# Mutational Analysis of a Computed Minibinder Interface on a YkgJ Family Cysteine Cluster Protein

The target is a YkgJ family cysteine cluster protein from a Deltaproteobacteria bacterium; the chain modelled may be one domain of it.

Target sequence: MSVGAKKKKLFRIYKEFAKDARKYTKNIVCKPGCADCCIDVGSIDVTTLEGLVILDYLKTLTPPKQTFFQDQIKRNFEEKPRHRRLRCPFLNERNICSIYKVRPFSCRKLFSVETCGEKGPVIPRALWELGEKTVQKIYQLDDSGFSGHISYILMLLYNHKLRKSYLSGELSPSQLMDVIRKYNLIVNREMLKKQKILKLGTFRSTP

The binder is a 69-residue minibinder of three helices.

Starting design: MTLFEQAKDYLRSRGVDLANPRSPKGAYISMELIRRARLAIFAAESTEDLIRRLDELAEESKREYGLKQ

Backbone model:
């Protein structure tokens, strides 16, 4: 499957999730301008395919805006090892996401039926399960790629040699073992294999 | 049920609810715990190793974020 076809399928997956999630989101309090999950972000995980879609969008912006976001991403990348929490590089001064149309699935699956504030989201179980099934579909779609913190994945894709190798399907995890270890990246194909190999059994949840 | 869902249920049995953390710093903690749980799954070499990593995550989360569920 070509990269272009994968990008189209990615947006179909987003659309299908939004449609299937609609019956569980009637009481959702999340709105544009609520940025609780973006203000103090410890981790926004993206796949390399999702990172590529974000970079495509950034390339449509004016050159000054492209430079601005590249600098913000670089700062976030440099600061992330020293900070568990960082403000998302795409959150503007009005607490609105600058990449909302192309935001990764991590930002699309997080809903709350109560105001997050200091206590965090309250996510309905059925919606959570739908979200995790969708994450598995995205890993399958980007099975030759990687996943990790948004700034690490975007900086990886800004490297022209690595991006070219990824796009050609020739980027081997063995060639990136130091980067994978240093930045705690996940190899999408190997994560899918863990599902088949490891079992924890069932633990009852208290209502 | 996916391995991640099994890990989520296991963490809940240890007092850490990824879907409803009920702690200060809300949405940050939920997304951070999701990533750390995925990393534990990715790094685990066996079921016993995964349990050990999830136990460690649970204890660290209680200390760092004040999580109780």
């Amino acid at each position: 499957m070509s990269v272009g076809a994968k990008k189209k399928k990615l947006f179909r997956i987003y659309k299908e999730f939004a449609k299937d999630a609609r019956k569980y989101t009637k009481n959702i309090v999340c709105k544009p301008g609520c940025a609780d999950c973006c203000i103090d972000v410890g981790s926004i995980d993206v796949t390399t395919l999702e990172g590529l879609v974000i970079l495509d969008y950034l390339k449509t912006l004016t050159p000054p805006k492209q430079t601005f976001f590249q600098d913000q991403i670089k700062r976030n990348f440099e600061e992330k090892p020293r900070h568990r929490r960082l403000r998302c590089p795409f959150l503007n001064e009005r607490n609105i996401c600058s990449i909302y149309k192309v935001r990764p699935f991590s930002c699309r699956k997080l809903f709350s039926v109560e105001t997050c504030g200091e206590k965090g989201p309250v996510i309905p179980r059925a919606l959570w399960e739908l979200g995790e099934k969708t994450v598995q579909k995205i890993y399958q779609l980007d099975d030759s790629g990687f996943s990790g913190h948004i700034s690490y994945i975007l900086m990886l894709l800004y490297n022209h040699k690595l991006r070219k190798s990824y796009l050609s399907g020739e980027l081997s995890p063995s060639q990136l073992m130091d980067v994978i270890r240093k930045y705690n990246l996940i190899v999408n194909r190997e994560m899918l294999k863990k599902q088949k190999i490891l079992k924890l059994g069932t633990f009852r949840s208290t209502p | 049920m996916t391995l991640f869902e099994q890990a989520k249920d296991y963490l809940r049995s240890r007092g850490v609810d990824l879907a409803n953390p009920r702690s200060p710093k809300g949405a940050y903690i939920s997304m951070e715990l999701i990533r750390r749980a995925r990393l534990a799954i990715f790094a685990a070499e066996s079921t016993e190793d995964l349990i050990r990593r999830l136990d460690e995550l649970a204890e660290e989360s209680k200390r760092e974020y004040g999580l109780k569920q």

All structures and all binding outcomes described here are computed by a model; none has been measured.

In the starting pose, helix 1 of the binder lies along the target's 194–203 segment, where Leu3 packs against target Leu198 and Leu200, and Tyr10 against target Phe203. Helix 2 supplies much of the remaining contact. Its Phe42 meets target Ile186, Val187 and Met191, while Arg35 and Arg38 form salt bridges with target Asp45 and Glu132. Helix 3 adds Leu50 and Ile51 against target Leu200, and a salt bridge from Glu64 to target Arg84. Each mutant below is built from the best design so far and compared with it.

1. The first mutant carries Gly26Glu and Phe42Met, both in helix 2. It ranks lower than the starting design, which is retained. Gly26 makes only light contact with target Lys119 and Pro121, whereas Phe42 is buried against Ile186, Val187 and Met191. The model does not settle on a placement for the mutant, so there are no new contacts to read, and the old ones do not explain the loss.

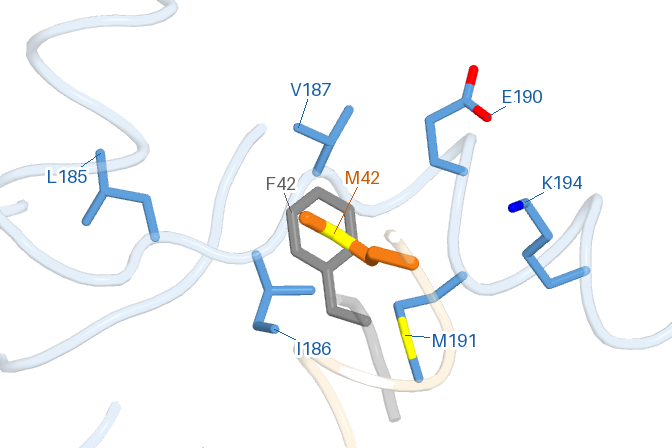
Close-up of Phe42Met, with the old side chain in gray, the new one in orange and target residues Leu185, Ile186, Val187, Glu190, Met191 and Lys194 in blue. Dashes in these pictures mark polar contacts in a single prediction; a bond that most other predictions lack is treated as absent in the text.

2. The next mutant combines Tyr10Val in helix 1 with Ala27Leu in helix 2. Predicted affinity is lower, and the starting design stays in place. Tyr10 packs on target Phe203; Val10 only grazes Leu200. Leu27 keeps the contact that Ala27 has with target Pro121. Binder Thr47 and Ile51 move onto Phe203, but this does not make up the difference. The smaller, non-aromatic Val10 probably fills the space beside Phe203 less well, although the two mutations are not separated.

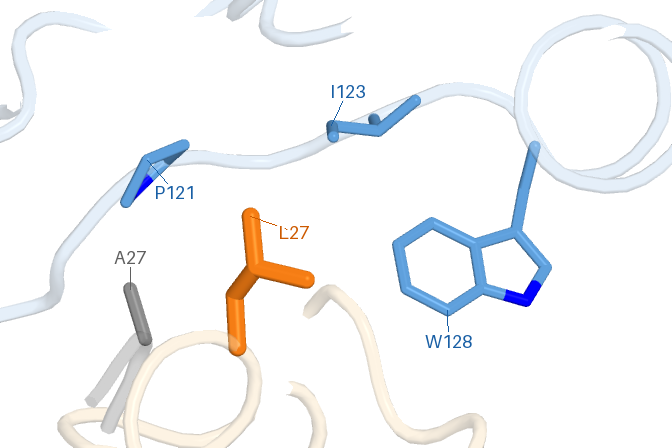
Close-up of Ala27Leu, with the old binder laid onto the new pose and target residues Pro121, Ile123 and Trp128 drawn.

3. Pro24Ser, Arg36Trp and Leu50Ile are introduced together, in the loop before helix 2, in helix 2 and in helix 3. The mutant ranks far lower and is not carried forward. Pro24 has no steady contact with the target, Arg36 sits near the like-charged target Arg84, and Leu50 packs on target Leu200. Removing the charge of Arg36 might be expected to help, yet the model finds no dependable pose, and the contacts do not say why.

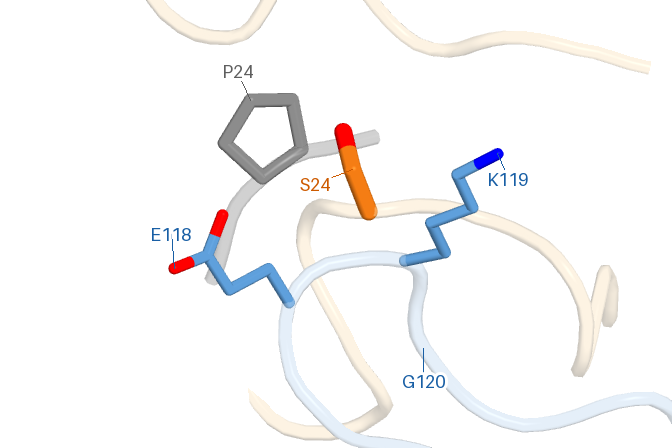
Close-up of Pro24Ser, with the mutant laid onto the earlier design's pose and target residues Glu118, Lys119 and Gly120 drawn.

4. Phe42Val in helix 2 is paired with Tyr65Phe in helix 3. Predicted binding is essentially unchanged, so the starting design remains the reference. Val42 gives up Ile186 and Val187 but holds Met191, reaches Glu190 and gains a hydrogen bond from its own backbone to target Lys194. Phe65 packs on target Arg84, which Tyr65 touches only lightly, and binder Arg38 now reaches Ile186. The contacts lost and gained plausibly offset one another.

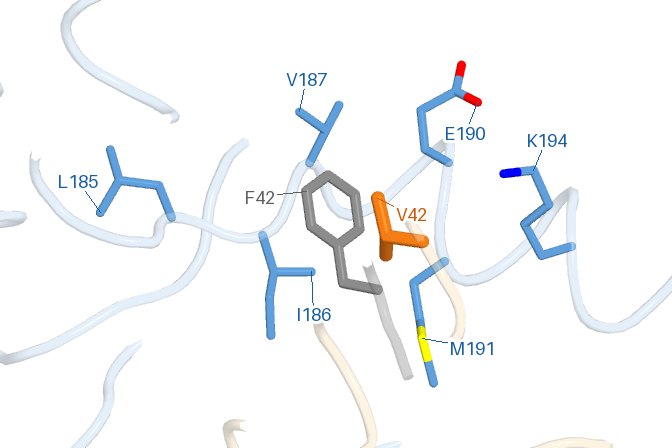
Close-up of Phe42Val, with target residues Leu185, Ile186, Val187, Glu190, Met191 and Lys194 drawn.

5. This mutant carries Ala7Asp in helix 1, Phe42Tyr in helix 2 and Glu64Gln in helix 3. It shows a large predicted loss and is set aside. Ala7 lies close to target Leu200, Phe42 occupies its nonpolar site, and Glu64 pairs with target Arg84. No reliable pose emerges for the mutant. One likely contribution is that neutral Gln64 cannot keep the salt bridge to Arg84, but the three mutations cannot be told apart.

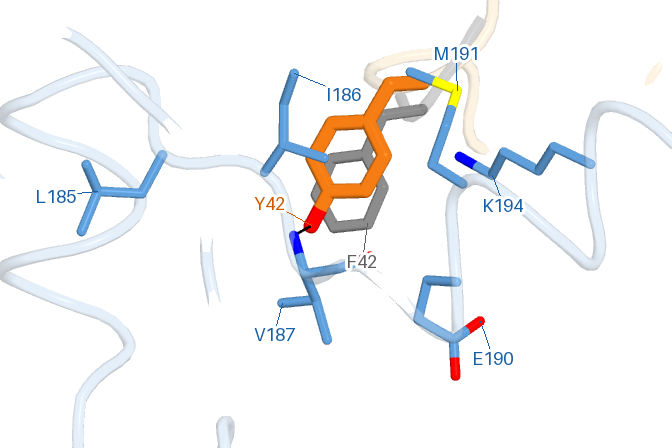
Close-up of Phe42Tyr, with target residues Leu185, Ile186, Val187, Glu190, Met191 and Lys194 drawn.

6. Phe4Tyr, Met31Ala, Leu50Tyr and Glu64Ile are combined. Together they are predicted to destabilize the complex strongly, and the starting design is kept. Phe4 lies near target Glu132, Met31 near Ser43, Ile44 and Leu110, and Leu50 against Leu200; Glu64 again holds Arg84. The placement is unresolved once more. Ile64 has no charge to offer Arg84, which may be part of the cause.

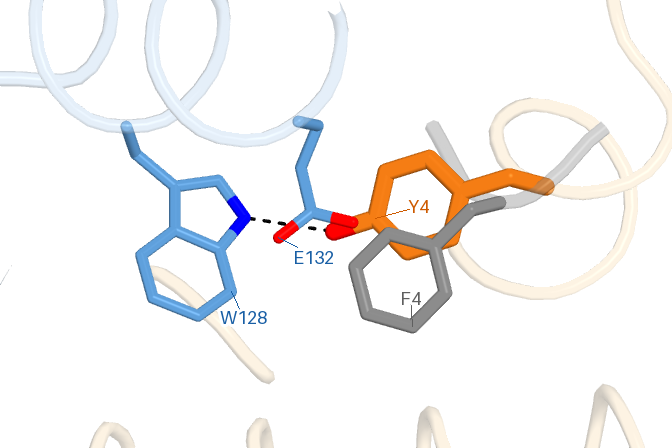
Close-up of Phe4Tyr, with target residues Trp128 and Glu132 drawn.

7. Arg22Gly and Lys25Ser, in the loop before helix 2, accompany Met31Pro within that helix. The mutant ranks lower, leaving the best design unchanged. Arg22 packs on target Val122 and Lys25 lies near target Glu118; their replacements make no steady contact. Pro31 does pack on target Val41. Proline fits poorly inside a helix, however, which may outweigh that contact.

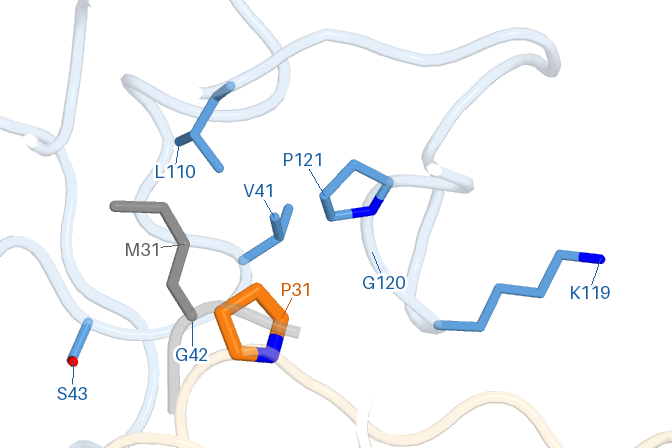
Close-up of Met31Pro, with target residues Val41, Gly42, Ser43, Leu110, Lys119, Gly120 and Pro121 drawn.

8. Two charge reversals in helix 2, Glu32Lys and Arg35Glu, make up this mutant. Predicted affinity is far lower, and neither mutation is retained. Glu32 sits near target Ser43, while Arg35 forms the salt bridge with target Asp45. The mutant has no trustworthy pose, but Glu35 would bring a negative charge towards the negative Asp45, a likely source of repulsion.

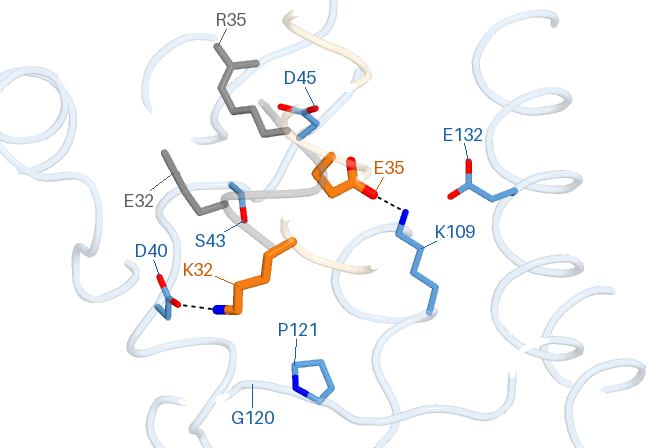
Close-up of Arg35Glu and Glu32Lys, with target residues Asp40, Ser43, Asp45, Lys109, Gly120, Pro121 and Glu132 drawn.

9. Leu3Tyr in helix 1 is joined by Asn20Asp and Pro24Ala in the loops. Predicted binding is reduced, and the starting design still stands. Leu3 packs on target Lys194, Gln195, Leu198 and Leu200; Tyr3 keeps only Leu198. Asp20 makes no steady contact, and Ala24 lightly touches Lys119. Elsewhere, Thr47 loses its hydrogen bond to the backbone of Lys199, and Ile51 leaves Leu200. The larger, more polar Tyr3 probably suits this nonpolar patch less well.

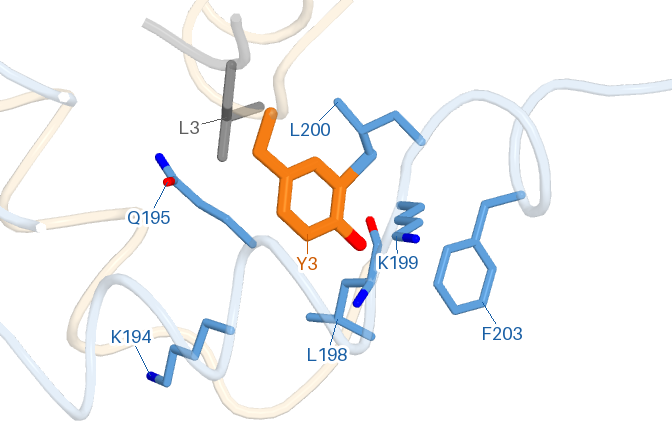
Close-up of Leu3Tyr, with target residues Lys194, Gln195, Leu198, Lys199, Leu200 and Phe203 drawn.

10. Arg22Lys, Ser23Val, Arg35His and Thr47Ser are made together. This mutant ranks higher than the starting design and becomes the best design so far, so all four mutations are carried forward. His35 exchanges the salt bridge with target Asp45 for a hydrogen bond to it, and also packs on Ser43. Ser47 preserves the hydrogen bond to the backbone of Lys199. Lys22 loses Val122, while Val23 lies near Glu118, Lys119 and Gly120. These modest changes do not clearly explain the gain.

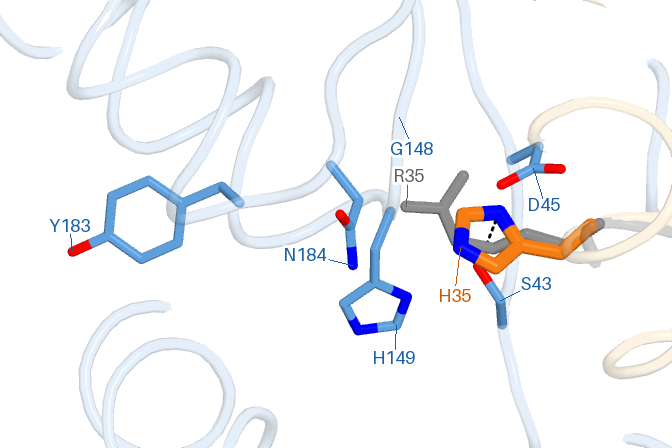
Close-up of Arg35His, with target residues Ser43, Asp45, Gly148, His149, Tyr183 and Asn184 drawn.

11. On that background come Phe4Trp, Gln6Arg, Gly26Pro and Arg36Lys. The predicted loss is large, and the mutant is discarded. Phe4 now packs on target Trp128 and Glu132, and Gln6 hydrogen-bonds to the backbone of Leu200. Gly26 lies near Cys116, Gly120 and Pro121. Arg36Lys keeps its positive charge near Arg84, so it seems the least likely culprit. Without a dependable pose, the contacts take the explanation no further.

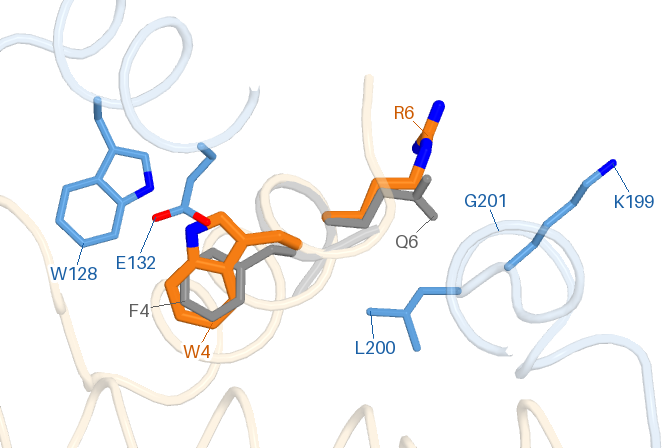
Close-up of Gln6Arg and Phe4Trp, with the mutant laid onto the earlier design's pose and target residues Trp128, Glu132, Lys199, Leu200 and Gly201 drawn.

12. Gln6Glu, Pro21Ala, Tyr28His and Tyr65Lys form the next mutant. It ranks lower, and the mutant from paragraph 10 remains the best design so far. Glu6 retains its hydrogen bonding to the target backbone, but Ala21 loses Pro121, and His28 moves from Asp40, Val41 and Arg85 to Lys119 and Val122. Lys65 makes no steady contact. The whole pose shifts, and the salt bridge between binder Asp9 and target Arg125 disappears. Placing Lys65 near the like-charged Arg84 may contribute.

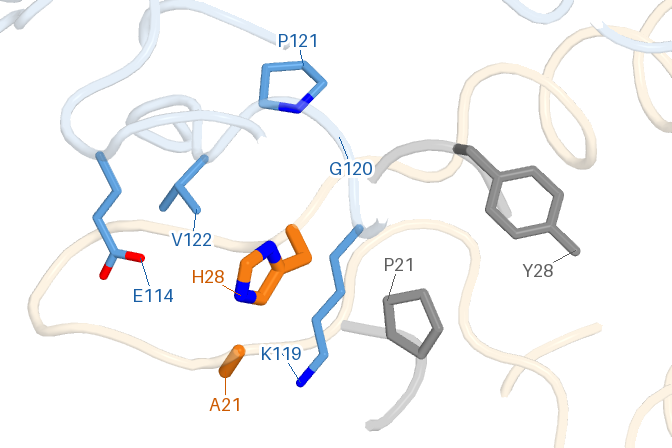
Close-up of Tyr28His and Pro21Ala, with the old binder laid onto the new pose and target residues Glu114, Lys119, Gly120, Pro121 and Val122 drawn.

13. Phe42Val and Tyr65Phe return, now on the background of paragraph 10. Here the pair is predicted to stabilize the complex, and both mutations join the best design so far. Val42 again keeps Glu190, Met191 and the backbone hydrogen bond to Lys194, and Phe65 packs on Arg84. This time His35 also packs on Ile186 and hydrogen-bonds to the backbone of Asn184, while Arg38 reaches Tyr139. Contacts from Glu5 and Leu18 to Trp128 are lost. The new contacts of His35 may explain why the pair fares better here than in paragraph 4.

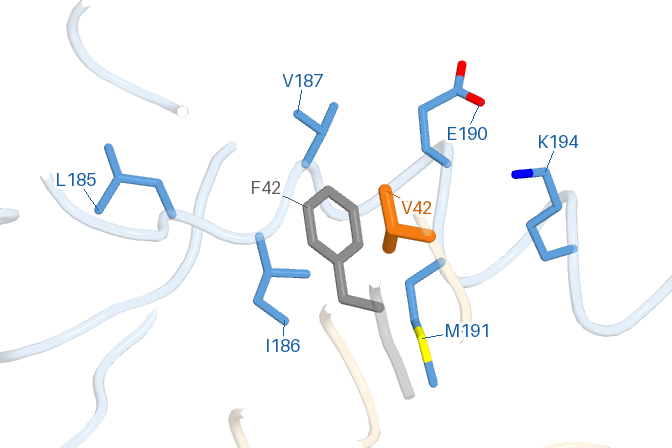
Close-up of Phe42Val on the later background, with target residues Leu185, Ile186, Val187, Glu190, Met191 and Lys194 drawn.

14. Phe4Leu, Asp17Ser, Glu32Lys and Ile34Val are tested together. Predicted binding is greatly reduced, and none of them is kept. Leu4 and Val34 retain only light contact where Phe4 packs on Glu132 and Met191, and Ile34 on Trp128 and Glu132. Ser17 loses a salt bridge with target Arg125. Glu32, paired with Arg84 in this background, becomes a lysine of like charge. The loss of these two attractions probably matters, though the pose also shifts.

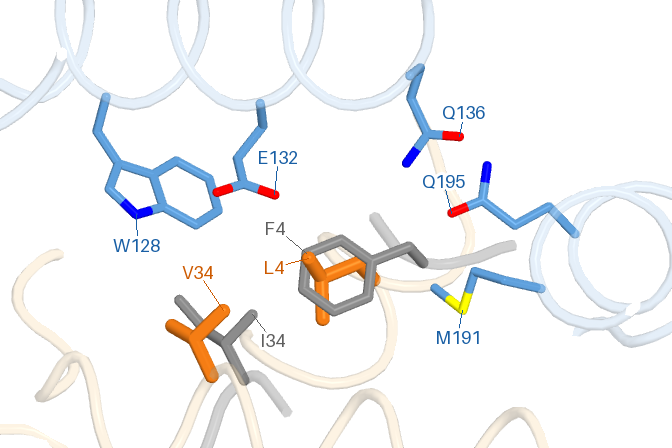
Close-up of Phe4Leu and Ile34Val, with target residues Trp128, Glu132, Gln136, Met191 and Gln195 drawn.

15. Lys8Ala in helix 1, Lys25Gly in the loop and Tyr28Asp in helix 2 are combined. The mutant ranks higher, and all three mutations enter the best design so far. Ala8 packs on target Trp128, while Gly25 gives up most of the contacts of Lys25 with Arg85, Glu118 and Lys119. Asp28 packs on Val41, hydrogen-bonds to Ser43 and to the backbone of Gly42 and Ser43, and forms a salt bridge with Arg84. That new pairing of opposite charges is a plausible main contribution, though no mutant isolates it.

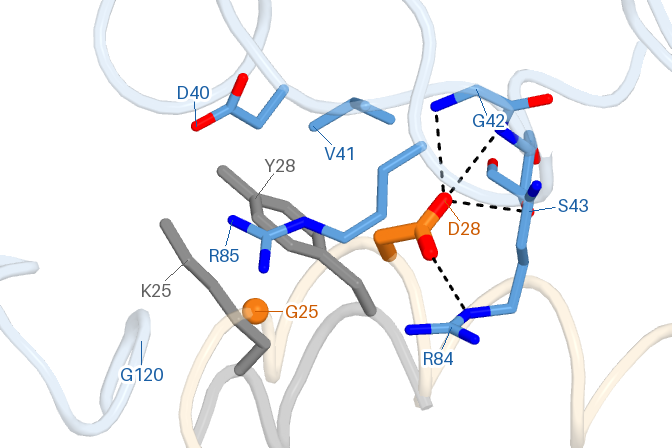
Close-up of Tyr28Asp and Lys25Gly, with target residues Asp40, Val41, Gly42, Ser43, Arg84, Arg85 and Gly120 drawn.

The mutant from paragraph 15 is the best design overall, and it ranks far higher than the starting design.

Final design: MTLFEQAADYLRSRGVDLANPKVPGGADISMELIHRARLAIVAAESSEDLIRRLDELAEESKREFGLKQ

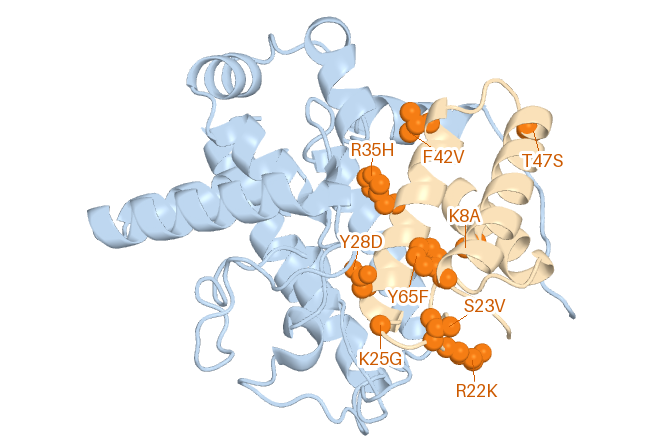
The whole final complex, with the target in pale blue, the binder in pale orange and the side chains that differ from the starting design as orange spheres.

What this target wants from a binder can be stated only as what the predictions favor, because every mutant carries several mutations. In helix 1, they favor nonpolar Leu3 against Leu198, aromatic Phe4 beside Trp128 and Met191, and aromatic Tyr10 on Phe203; every mutant that replaces one of these ranks lower. Gln6 is best left alone, since both Arg6 and Glu6 appear in losing mutants. In helix 3, Leu50 against Leu200 likewise has no successful substitute here.

In helix 2, position 42 accepts a small nonpolar valine alongside Phe65, while methionine and tyrosine occur only in losing combinations. Position 35 should be able to hydrogen-bond to Asp45 without carrying a negative charge; histidine does so in the final design. Near Arg84, acidic side chains such as Asp28 look useful, an aromatic Phe65 is accepted, and added lysines are best avoided. Prolines at positions 26 and 31 also appear only in losing mutants, so they are a doubtful choice.